# Nanobody substitutions against a putative Xre family DNA-binding protein

The target is a putative Xre family DNA-binding protein from Gammaproteobacteria.

Target sequence: MKTTAFGRYLRKLRIDKGMILKDLADALGVSSAYLSALELGKKNISDEVVNQIIGLYGLNANEANELRDAATVSQPVVKFDLKNANSQERELVAVFARKYQEMSPEKKEKLMDFLEG

Starting nanobody, numbered sequentially: QVQLVESGGGLVQTGGSLRLSCAASGRTYSLRVMGWFRQAPGKEREFVSSIRRSGGKTFYANSVKGRFTISRDNAKNTVYLQMNSLKAEDTAVYYCAAAPFYLSYGRNAYLYDYWGQGTQVTVSS

Backbone model:
Amino acid sequence: MKTTAFGRYLRKLRIDKGMILKDLADALGVSSAYLSALELGKKNISDEVVNQIIGLYGLNANEANELRDAATVSQPVVKFDLKNANSQERELVAVFARKYQEMSPEKKEKLMDFLEG
Amino acid sequence: QVQLVESGGGLVQTGGSLRLSCAASGRTYSLRVMGWFRQAPGKEREFVSSIRRSGGKTFYANSVKGRFTISRDNAKNTVYLQMNSLKAEDTAVYYCAAAPFYLSYGRNAYLYDYWGQGTQVTVSS
């Protein structure tokens, strides 16, 4: 499994501070295996963990935003709160969730262009 | 599967201009943003400018706003950085980068998957 944006960012932070994976895991109060799972995108990255890293390394606002963005694209699960959605919107989300794996890389990029455009 | 080739670096006097180019080849249709970063000796790499493929929206670091202009030619898969009113502080190796997504307006270097080898820009008095 490939290292995520979050994993790449944390590795850079650790190297810059002369720390290995175990050092950071100990500082966060978690196991090295758990931290490795976060870096590989196998476990959800909580806001609490992100905030602890920000505090531990004294990240400024720009660095904190970079870490948050990296975490966002590294989550294994994305949840939609559909409490106020109508039936068509709920179906749209459900269809997307089933179909995105079947989409070619080209189609995924075109859809992103449409959504961002 | 994407290669980025930079050109246009060099030596220029303060107040002068220089135009950098970055040509992308390979599976370029997956690229959503291209951008420029720079790194001066002893400093961290910093964001300079980026441009989205869709809609052509551009973003600039505050230190270069009004002096630098990023543009693109999608037919050639090439991005340009026009650098005007150059200052000594602009001296750095300039890196082209590309990514399949656009979080943080393309400012976050760690979201970029592809990087050029860099081109030296030196601004002398």

Every structure and binding effect described here comes from computation rather than experiment.

## Tyr29 to Ser, Ser104 to Asn, Asp113 to Ile

The starting binder, our first reference, has no reliable placement on the target, so its contacts are unknown. Do these substitutions impair binding?

Result: Yes, predicted binding is impaired, with no dependable contacts to explain why.

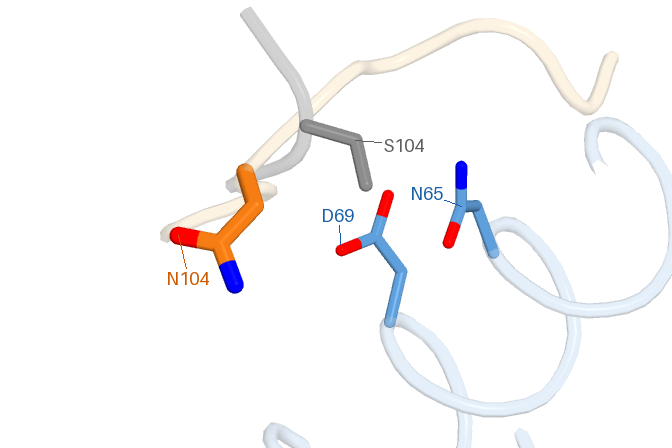
Binder Ser104 to Asn near target Asn65 and Asp69, with the old side chain gray, the new orange and target residues blue. Only one of the repeated predictions is pictured each time, with dashes for its possible hydrogen bonds; only those that persist from model to model count as bonds in the text.

## Ser30 to Tyr, Arg52 to His, Pro100 to His

Are these substitutions, one per binding loop, expected to increase affinity?

Result: No; essentially no change is expected. Placement stays uncertain, and the reference stands.

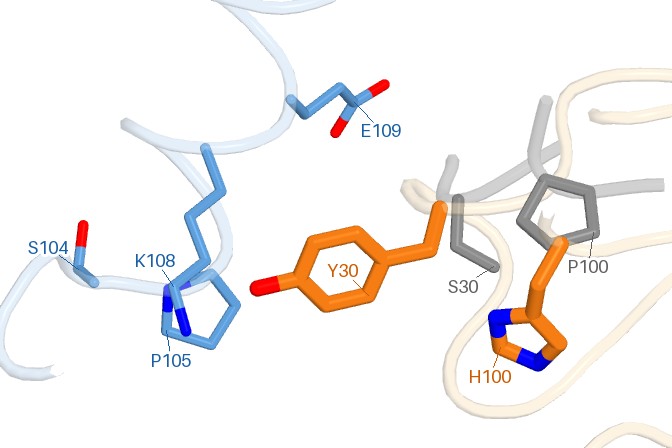
Binder Ser30 to Tyr and Pro100 to His near target Ser104, Pro105, Lys108 and Glu109.

## Leu103 to Asn, Tyr110 to Asn

Should I expect two polar amides in the binder's third loop, CDR3, to boost binding?

Result: No, expect a decline. Lost hydrophobic surface may matter, but no reliable structure confirms this.

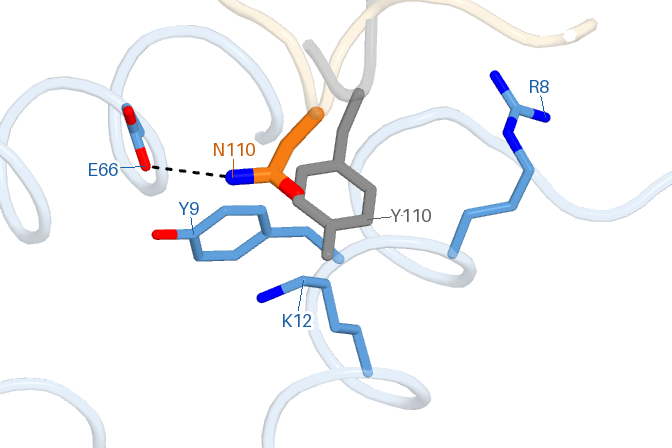
Binder Tyr110 to Asn near target Arg8, Tyr9, Lys12 and Glu66.

## Ser54 to Leu, Ser104 to Tyr

Does enlarging these two binder serines represent an improvement?

Result: No, a predicted regression, which the uncertain placement leaves unexplained.

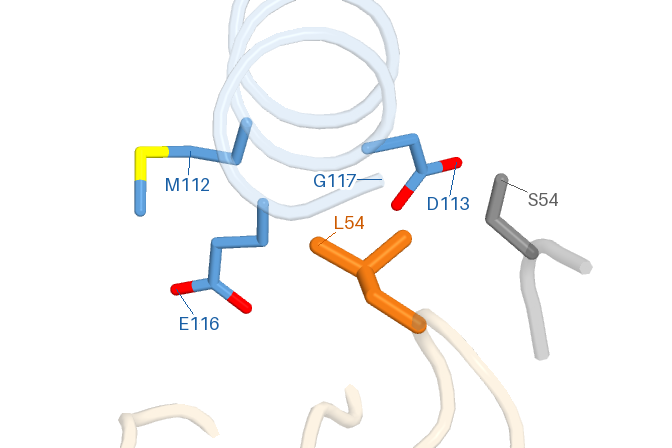
Binder Ser54 to Leu near target Met112, Asp113 and Glu116.

## Arg32 to Leu, Ser54 to Asp

How does this less positively charged binder compare with the reference?

Result: It is predicted to roughly match the reference, which is retained. Neither docks convincingly.

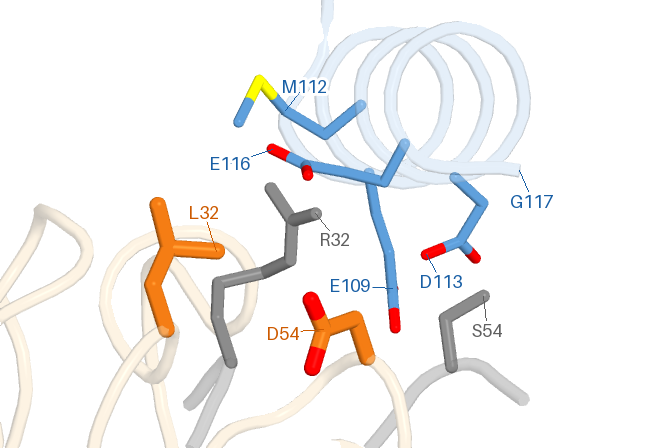
Binder Arg32 to Leu and Ser54 to Asp near target Glu109, Asp113 and Glu116.

## Tyr29 to Gly, Gly55 to Arg

The binder loses a ring in CDR1 and gains a positive charge in CDR2. Is this affinity-enhancing, affinity-reducing or affinity-neutral?

Result: Affinity-enhancing in the model, and this becomes the reference. A credible placement emerges, with Gly29 grazing target Glu109 and Arg55 grazing target Glu116. Arginine may suit this acidic surface, or removing tyrosine may make room; their effects are not separated.

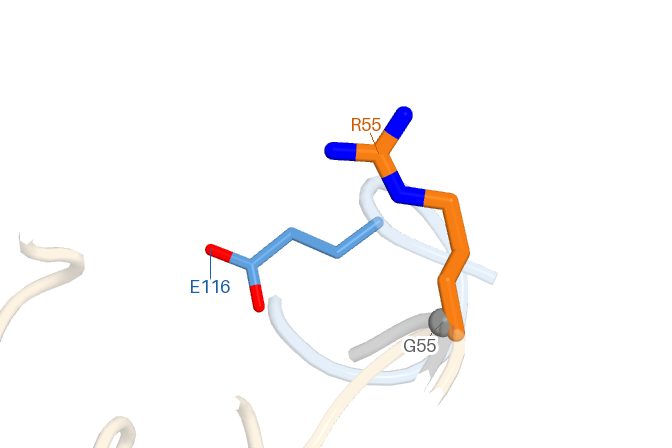
Binder Gly55 to Arg near target Glu116, with the old binder overlaid on the new pose.

## Arg107 to Tyr

Binder Arg107 hydrogen-bonds to target Glu66 through its own backbone. Does tyrosine here impair binding?

Result: No, it improves predicted binding and joins the reference. Tyr107 keeps that bond, adds one to target Tyr9 and rests against target Glu63 and Glu66, although binder Tyr102 leaves target Glu116. The ring and hydroxyl probably supply packing and polar contact that the flexible arginine does not.

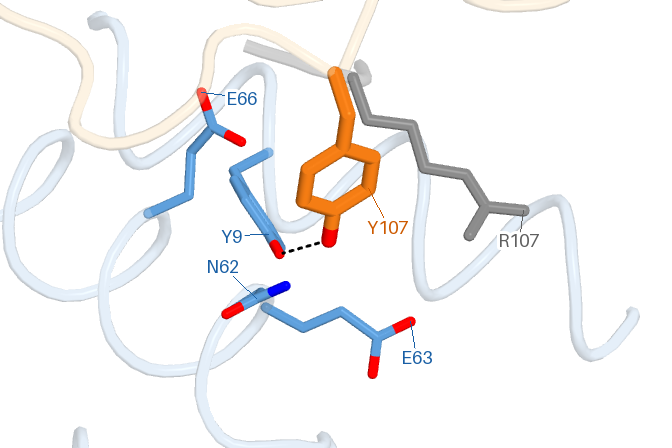
Binder Arg107 to Tyr near target Tyr9, Asn62, Glu63 and Glu66.

## Arg52 to Ser, Phe101 to Glu, Tyr105 to Gln

Binder Arg52 has no consistent partner, Phe101 lies against target Ala5 and Val73, and Tyr105 touches target Asn65 and hydrogen-bonds to Asn62. Is replacing them expected to increase affinity?

Result: No; a large decrease is expected. Reliable placement disappears, possibly because two aromatic contacts go at once.

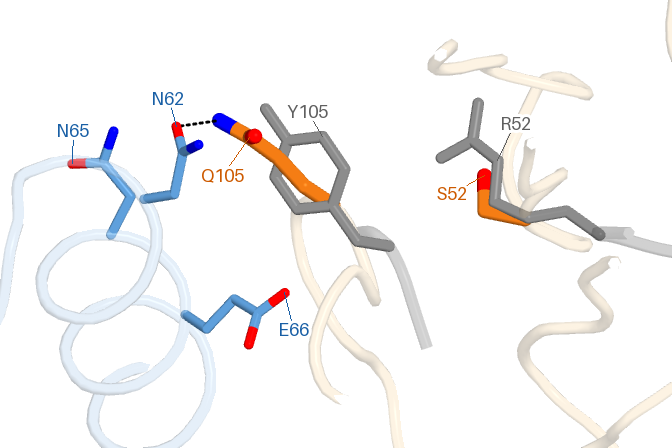
Binder Tyr105 to Gln and Arg52 to Ser, with target Asn62, Asn65 and Glu66.

## Arg52 to Ser, Phe101 to Glu

This design keeps binder Tyr105 but still replaces the ring touching target Ala5 and Val73. Should I expect a boost over the reference?

Result: No, expect a steep decline. Placement is again uncertain, so keeping Tyr105 is no rescue.

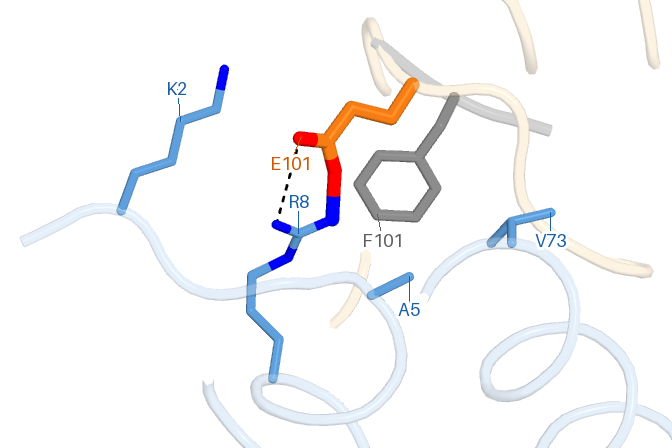
Binder Phe101 to Glu near target Lys2, Ala5, Arg8 and Val73.

## Phe101 to Glu

Only the binder's ring against target Ala5 and Val73 changes. Does this represent an improvement?

Result: No, a large predicted regression. This substitution alone is enough to unsettle the placement, probably because a carboxylate is costly to bury against nonpolar side chains.

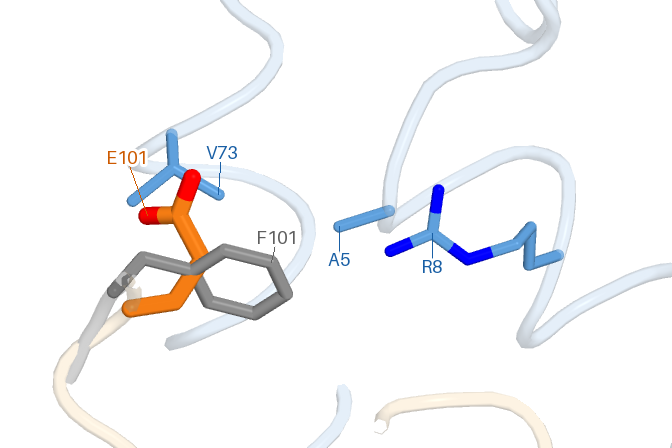
Binder Phe101 to Glu, overlaid on the earlier pose, near target Ala5, Arg8 and Val73.

## Arg32 to Tyr, Tyr107 to Lys, Asp113 to Ser

Salt bridges join binder Arg32 to target Asp113 and Glu116, and binder Asp113 to target Arg8. Tyr107 contacts target Tyr9, Glu63 and Glu66. How does replacing all three compare with the reference?

Result: It is predicted to underperform by a wide margin. Tyr32 meets target Met112, while Lys107 and Ser113 find no stable partners. Binder Tyr102 regains target Glu116, but binder Arg27 and Ser54 lose bonds. Lost charge pairing plausibly contributes.

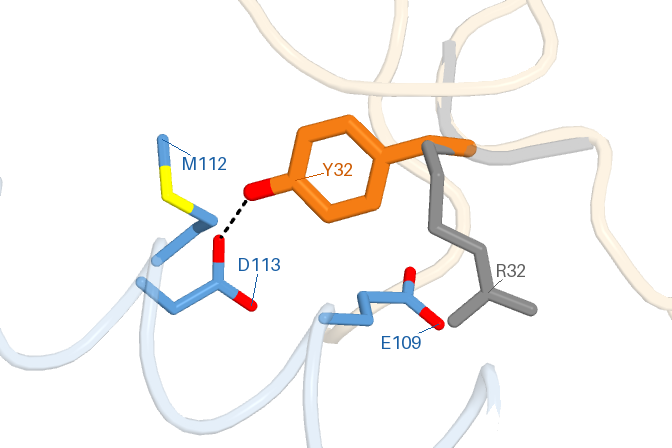
Binder Arg32 to Tyr near target Glu109, Met112 and Asp113, with the old binder overlaid on the new pose.

## Ser54 to Thr, Tyr102 to Trp

Binder Ser54 hydrogen-bonds to the backbone of target Glu116, and Tyr102 brushes target Asp69. Does enlarging both impair binding?

Result: Yes, modelled binding is impaired. Both new residues hydrogen-bond to target Glu116, with Thr54 also touching target Asp113 and Trp102 target Met112. However, binder Tyr105, Tyr107 and Tyr110 each lose a contact, suggesting that bulk on one side disturbs the other.

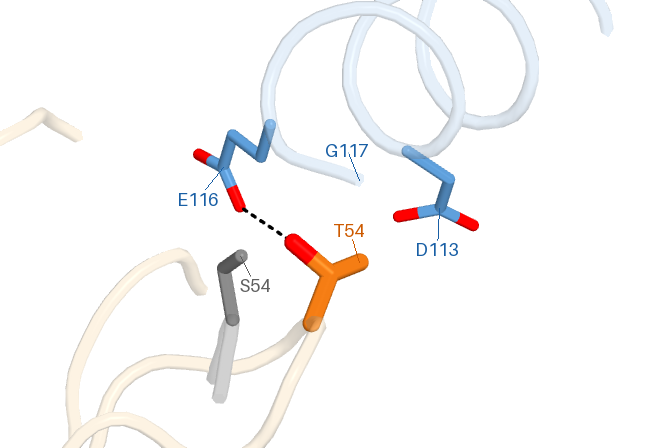
Binder Ser54 to Thr near target Asp113, Glu116 and Gly117.

## Ser54 to Asn, Ser104 to Asn, Tyr105 to His

These binder residues hydrogen-bond to target Glu116, Asp69 and Asn62, respectively. Are different polar groups expected to increase affinity?

Result: No; a large decrease is expected, and placement becomes unreliable. Hydrogen bonds depend on reach and angle, so polarity alone may be insufficient.

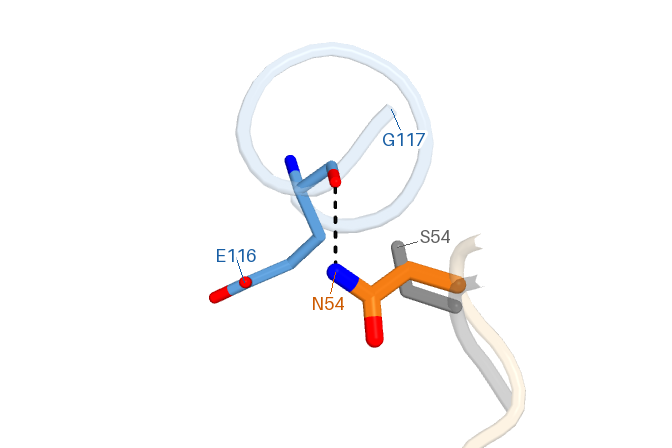
Binder Ser54 to Asn near target Glu116 and Gly117.

## Arg53 to Lys, Ser104 to Phe

Binder Arg53 forms a salt bridge with target Asp113, while Ser104 uses both backbone and hydroxyl to bond to target Asp69. Should I expect these substitutions to boost binding?

Result: No, expect a sharp decline, without a dependable placement. Lysine keeps the charge, whereas phenylalanine trades the hydroxyl for bulk, but either could contribute.

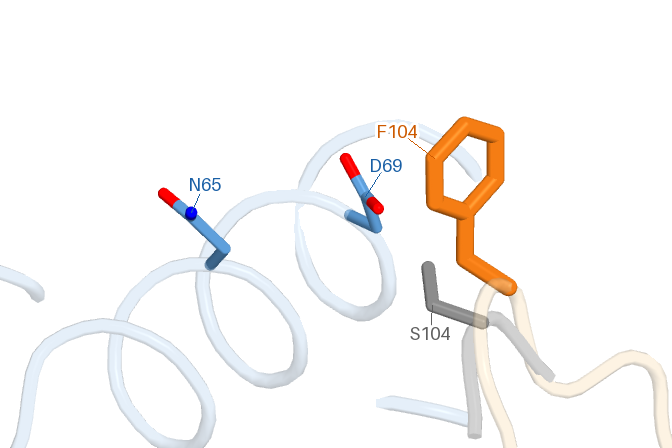
Binder Ser104 to Phe near target Asn65 and Asp69.

## Phe101 to Leu, Tyr105 to Leu

Binder Phe101 covers target Ala5 and Val73; Tyr105 covers target Asn62 and Asn65. Does the double leucine design represent an improvement?

Result: No, a predicted regression. The binder shifts, leaving Leu101 skimming target Ala5 and Arg8, and Leu105 skimming target Glu66. Binder Tyr110 loses its bond to target Arg8. Leucine, though hydrophobic, may lack the rings' reach and flat surface.

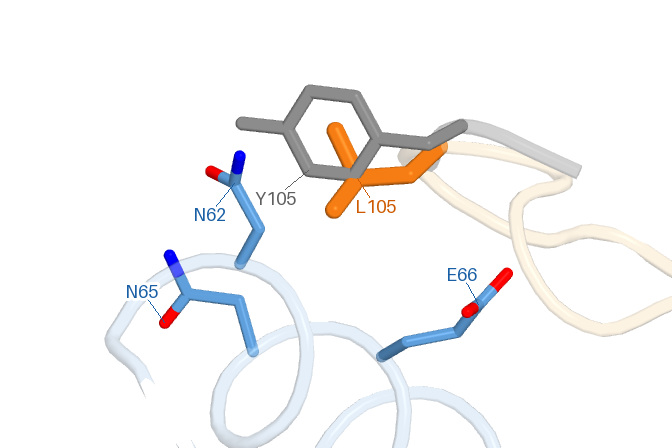
Binder Tyr105 to Leu near target Asn62, Asn65 and Glu66.

## Ser54 to Asn, Ser104 to Gly

These binder serines bond to target Glu116 and Asp69, respectively. Is replacing them affinity-enhancing, affinity-reducing or affinity-neutral?

Result: Strongly affinity-reducing, as computed. Asn54 touches target Asp113 and bonds to Glu116, while Gly104 keeps only its backbone bond to target Asp69. Binder Phe101, Tyr105 and Tyr107 lose some packing, perhaps because glycine loosens CDR3 or asparagine nudges the binder.

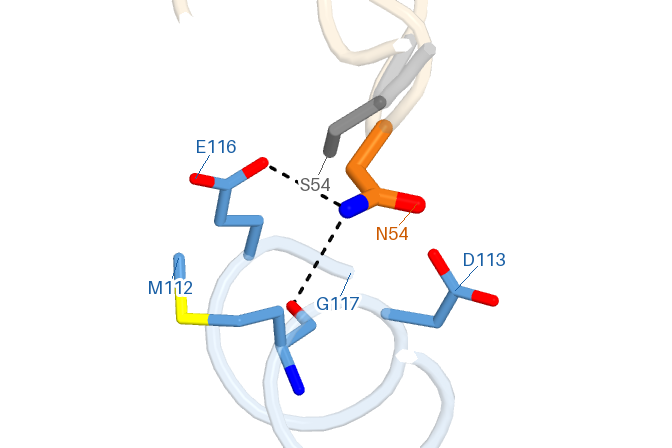
Binder Ser54 to Asn near target Met112, Asp113 and Glu116.

## Tyr102 to Ala, Asn108 to Ser, Leu111 to Arg

Binder Tyr102 grazes target Asp69, Asn108 touches target Tyr9, and Leu111 sits against target Ala5, Tyr9, Glu66 and Ala70. Do these substitutions impair binding?

Result: No, predicted binding improves, and this becomes the reference. Ser108 hydrogen-bonds to target Tyr9 and Glu66 and touches Glu63. Arg111 keeps leucine's partners except Ala5, and Ala102 brushes target Met112 and Glu116.

The binder shifts: Arg55 reaches target Gly117, Tyr110 meets target Tyr9, and Ser54 moves its bond to the backbone of target Asp113. Meanwhile Arg27 loses target Glu109 and Phe101 loses target Ala5. Smaller side chains may let CDR3 settle, and arginine may suit the acidic surroundings, but no substitution can be credited alone.

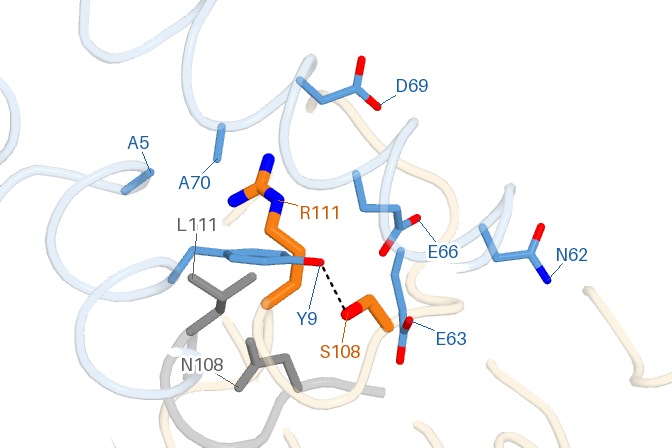
Binder Leu111 to Arg and Asn108 to Ser near target Tyr9, Glu63, Glu66 and Ala70.

## Val33 to Ile

Binder Val33 makes no consistent target contact. Is a slightly larger side chain expected to increase affinity?

Result: No; a decrease is expected. Ile33 also lacks a target partner, and binder Arg111 gains a bond to the backbone of target Glu66, so the contacts do not explain the decline.

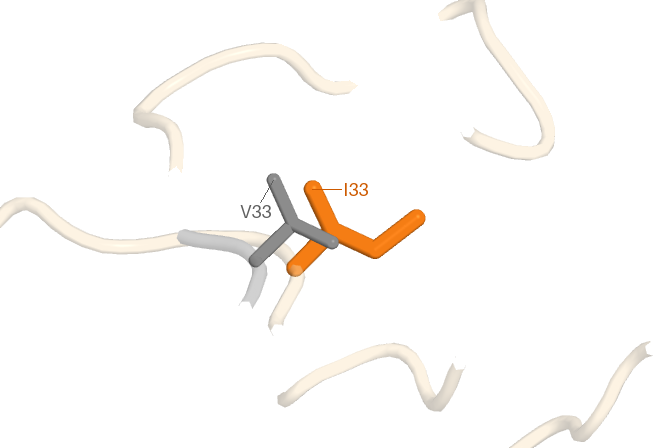
Binder Val33 to Ile, with no target residue close enough to draw.

## The final design and what this target wants

The best design carries Tyr29 to Gly, Gly55 to Arg, Tyr102 to Ala, Arg107 to Tyr, Asn108 to Ser and Leu111 to Arg. Its predicted binding is far better than the starting binder's, with moderate confidence in the interface.

Final sequence: QVQLVESGGGLVQTGGSLRLSCAASGRTGSLRVMGWFRQAPGKEREFVSSIRRSRGKTFYANSVKGRFTISRDNAKNTVYLQMNSLKAEDTAVYYCAAAPFALSYGYSAYRYDYWGQGTQVTVSS

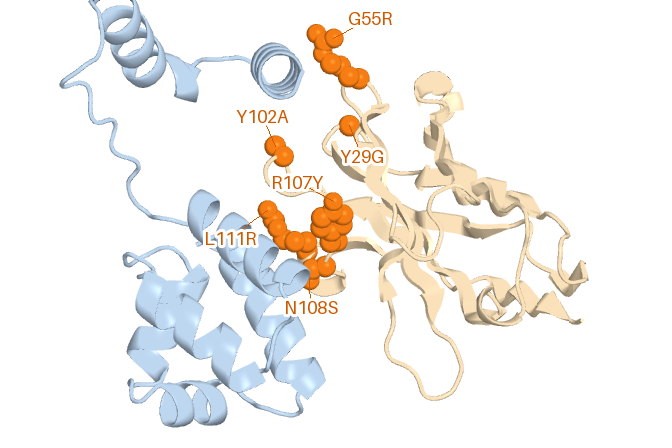
The final complex, with the target pale blue, the binder pale orange and substituted side chains as orange spheres.

The predictions favor positive charge at binder positions 32, 52 and 53, facing the acidic patch of target Glu109, Asp113 and Glu116, with a compact serine at 54.

In CDR3, they favor small hydroxyl groups: Ser104 for target Asp69 and Ser108 for target Tyr9, with the binder backbone from 105 to 108 bonding to target Glu66. Larger side chains supply packing: Leu103 on target Val73, Tyr107 on target Asn62, Tyr110 along the target helix from Tyr9 to Asp16, and Arg111 on target Tyr9, Glu66 and Ala70. Acidic binder Asp113 pairs with target Arg8 and Lys12.

The predictions argue against glutamate at binder position 101, even though Phe101 is not a main contact in the final pose. More tentatively, since these changes come in combinations, they discourage replacing binder Ser54, Ser104 or Tyr105, or removing the salt bridges of binder Arg32 and Asp113.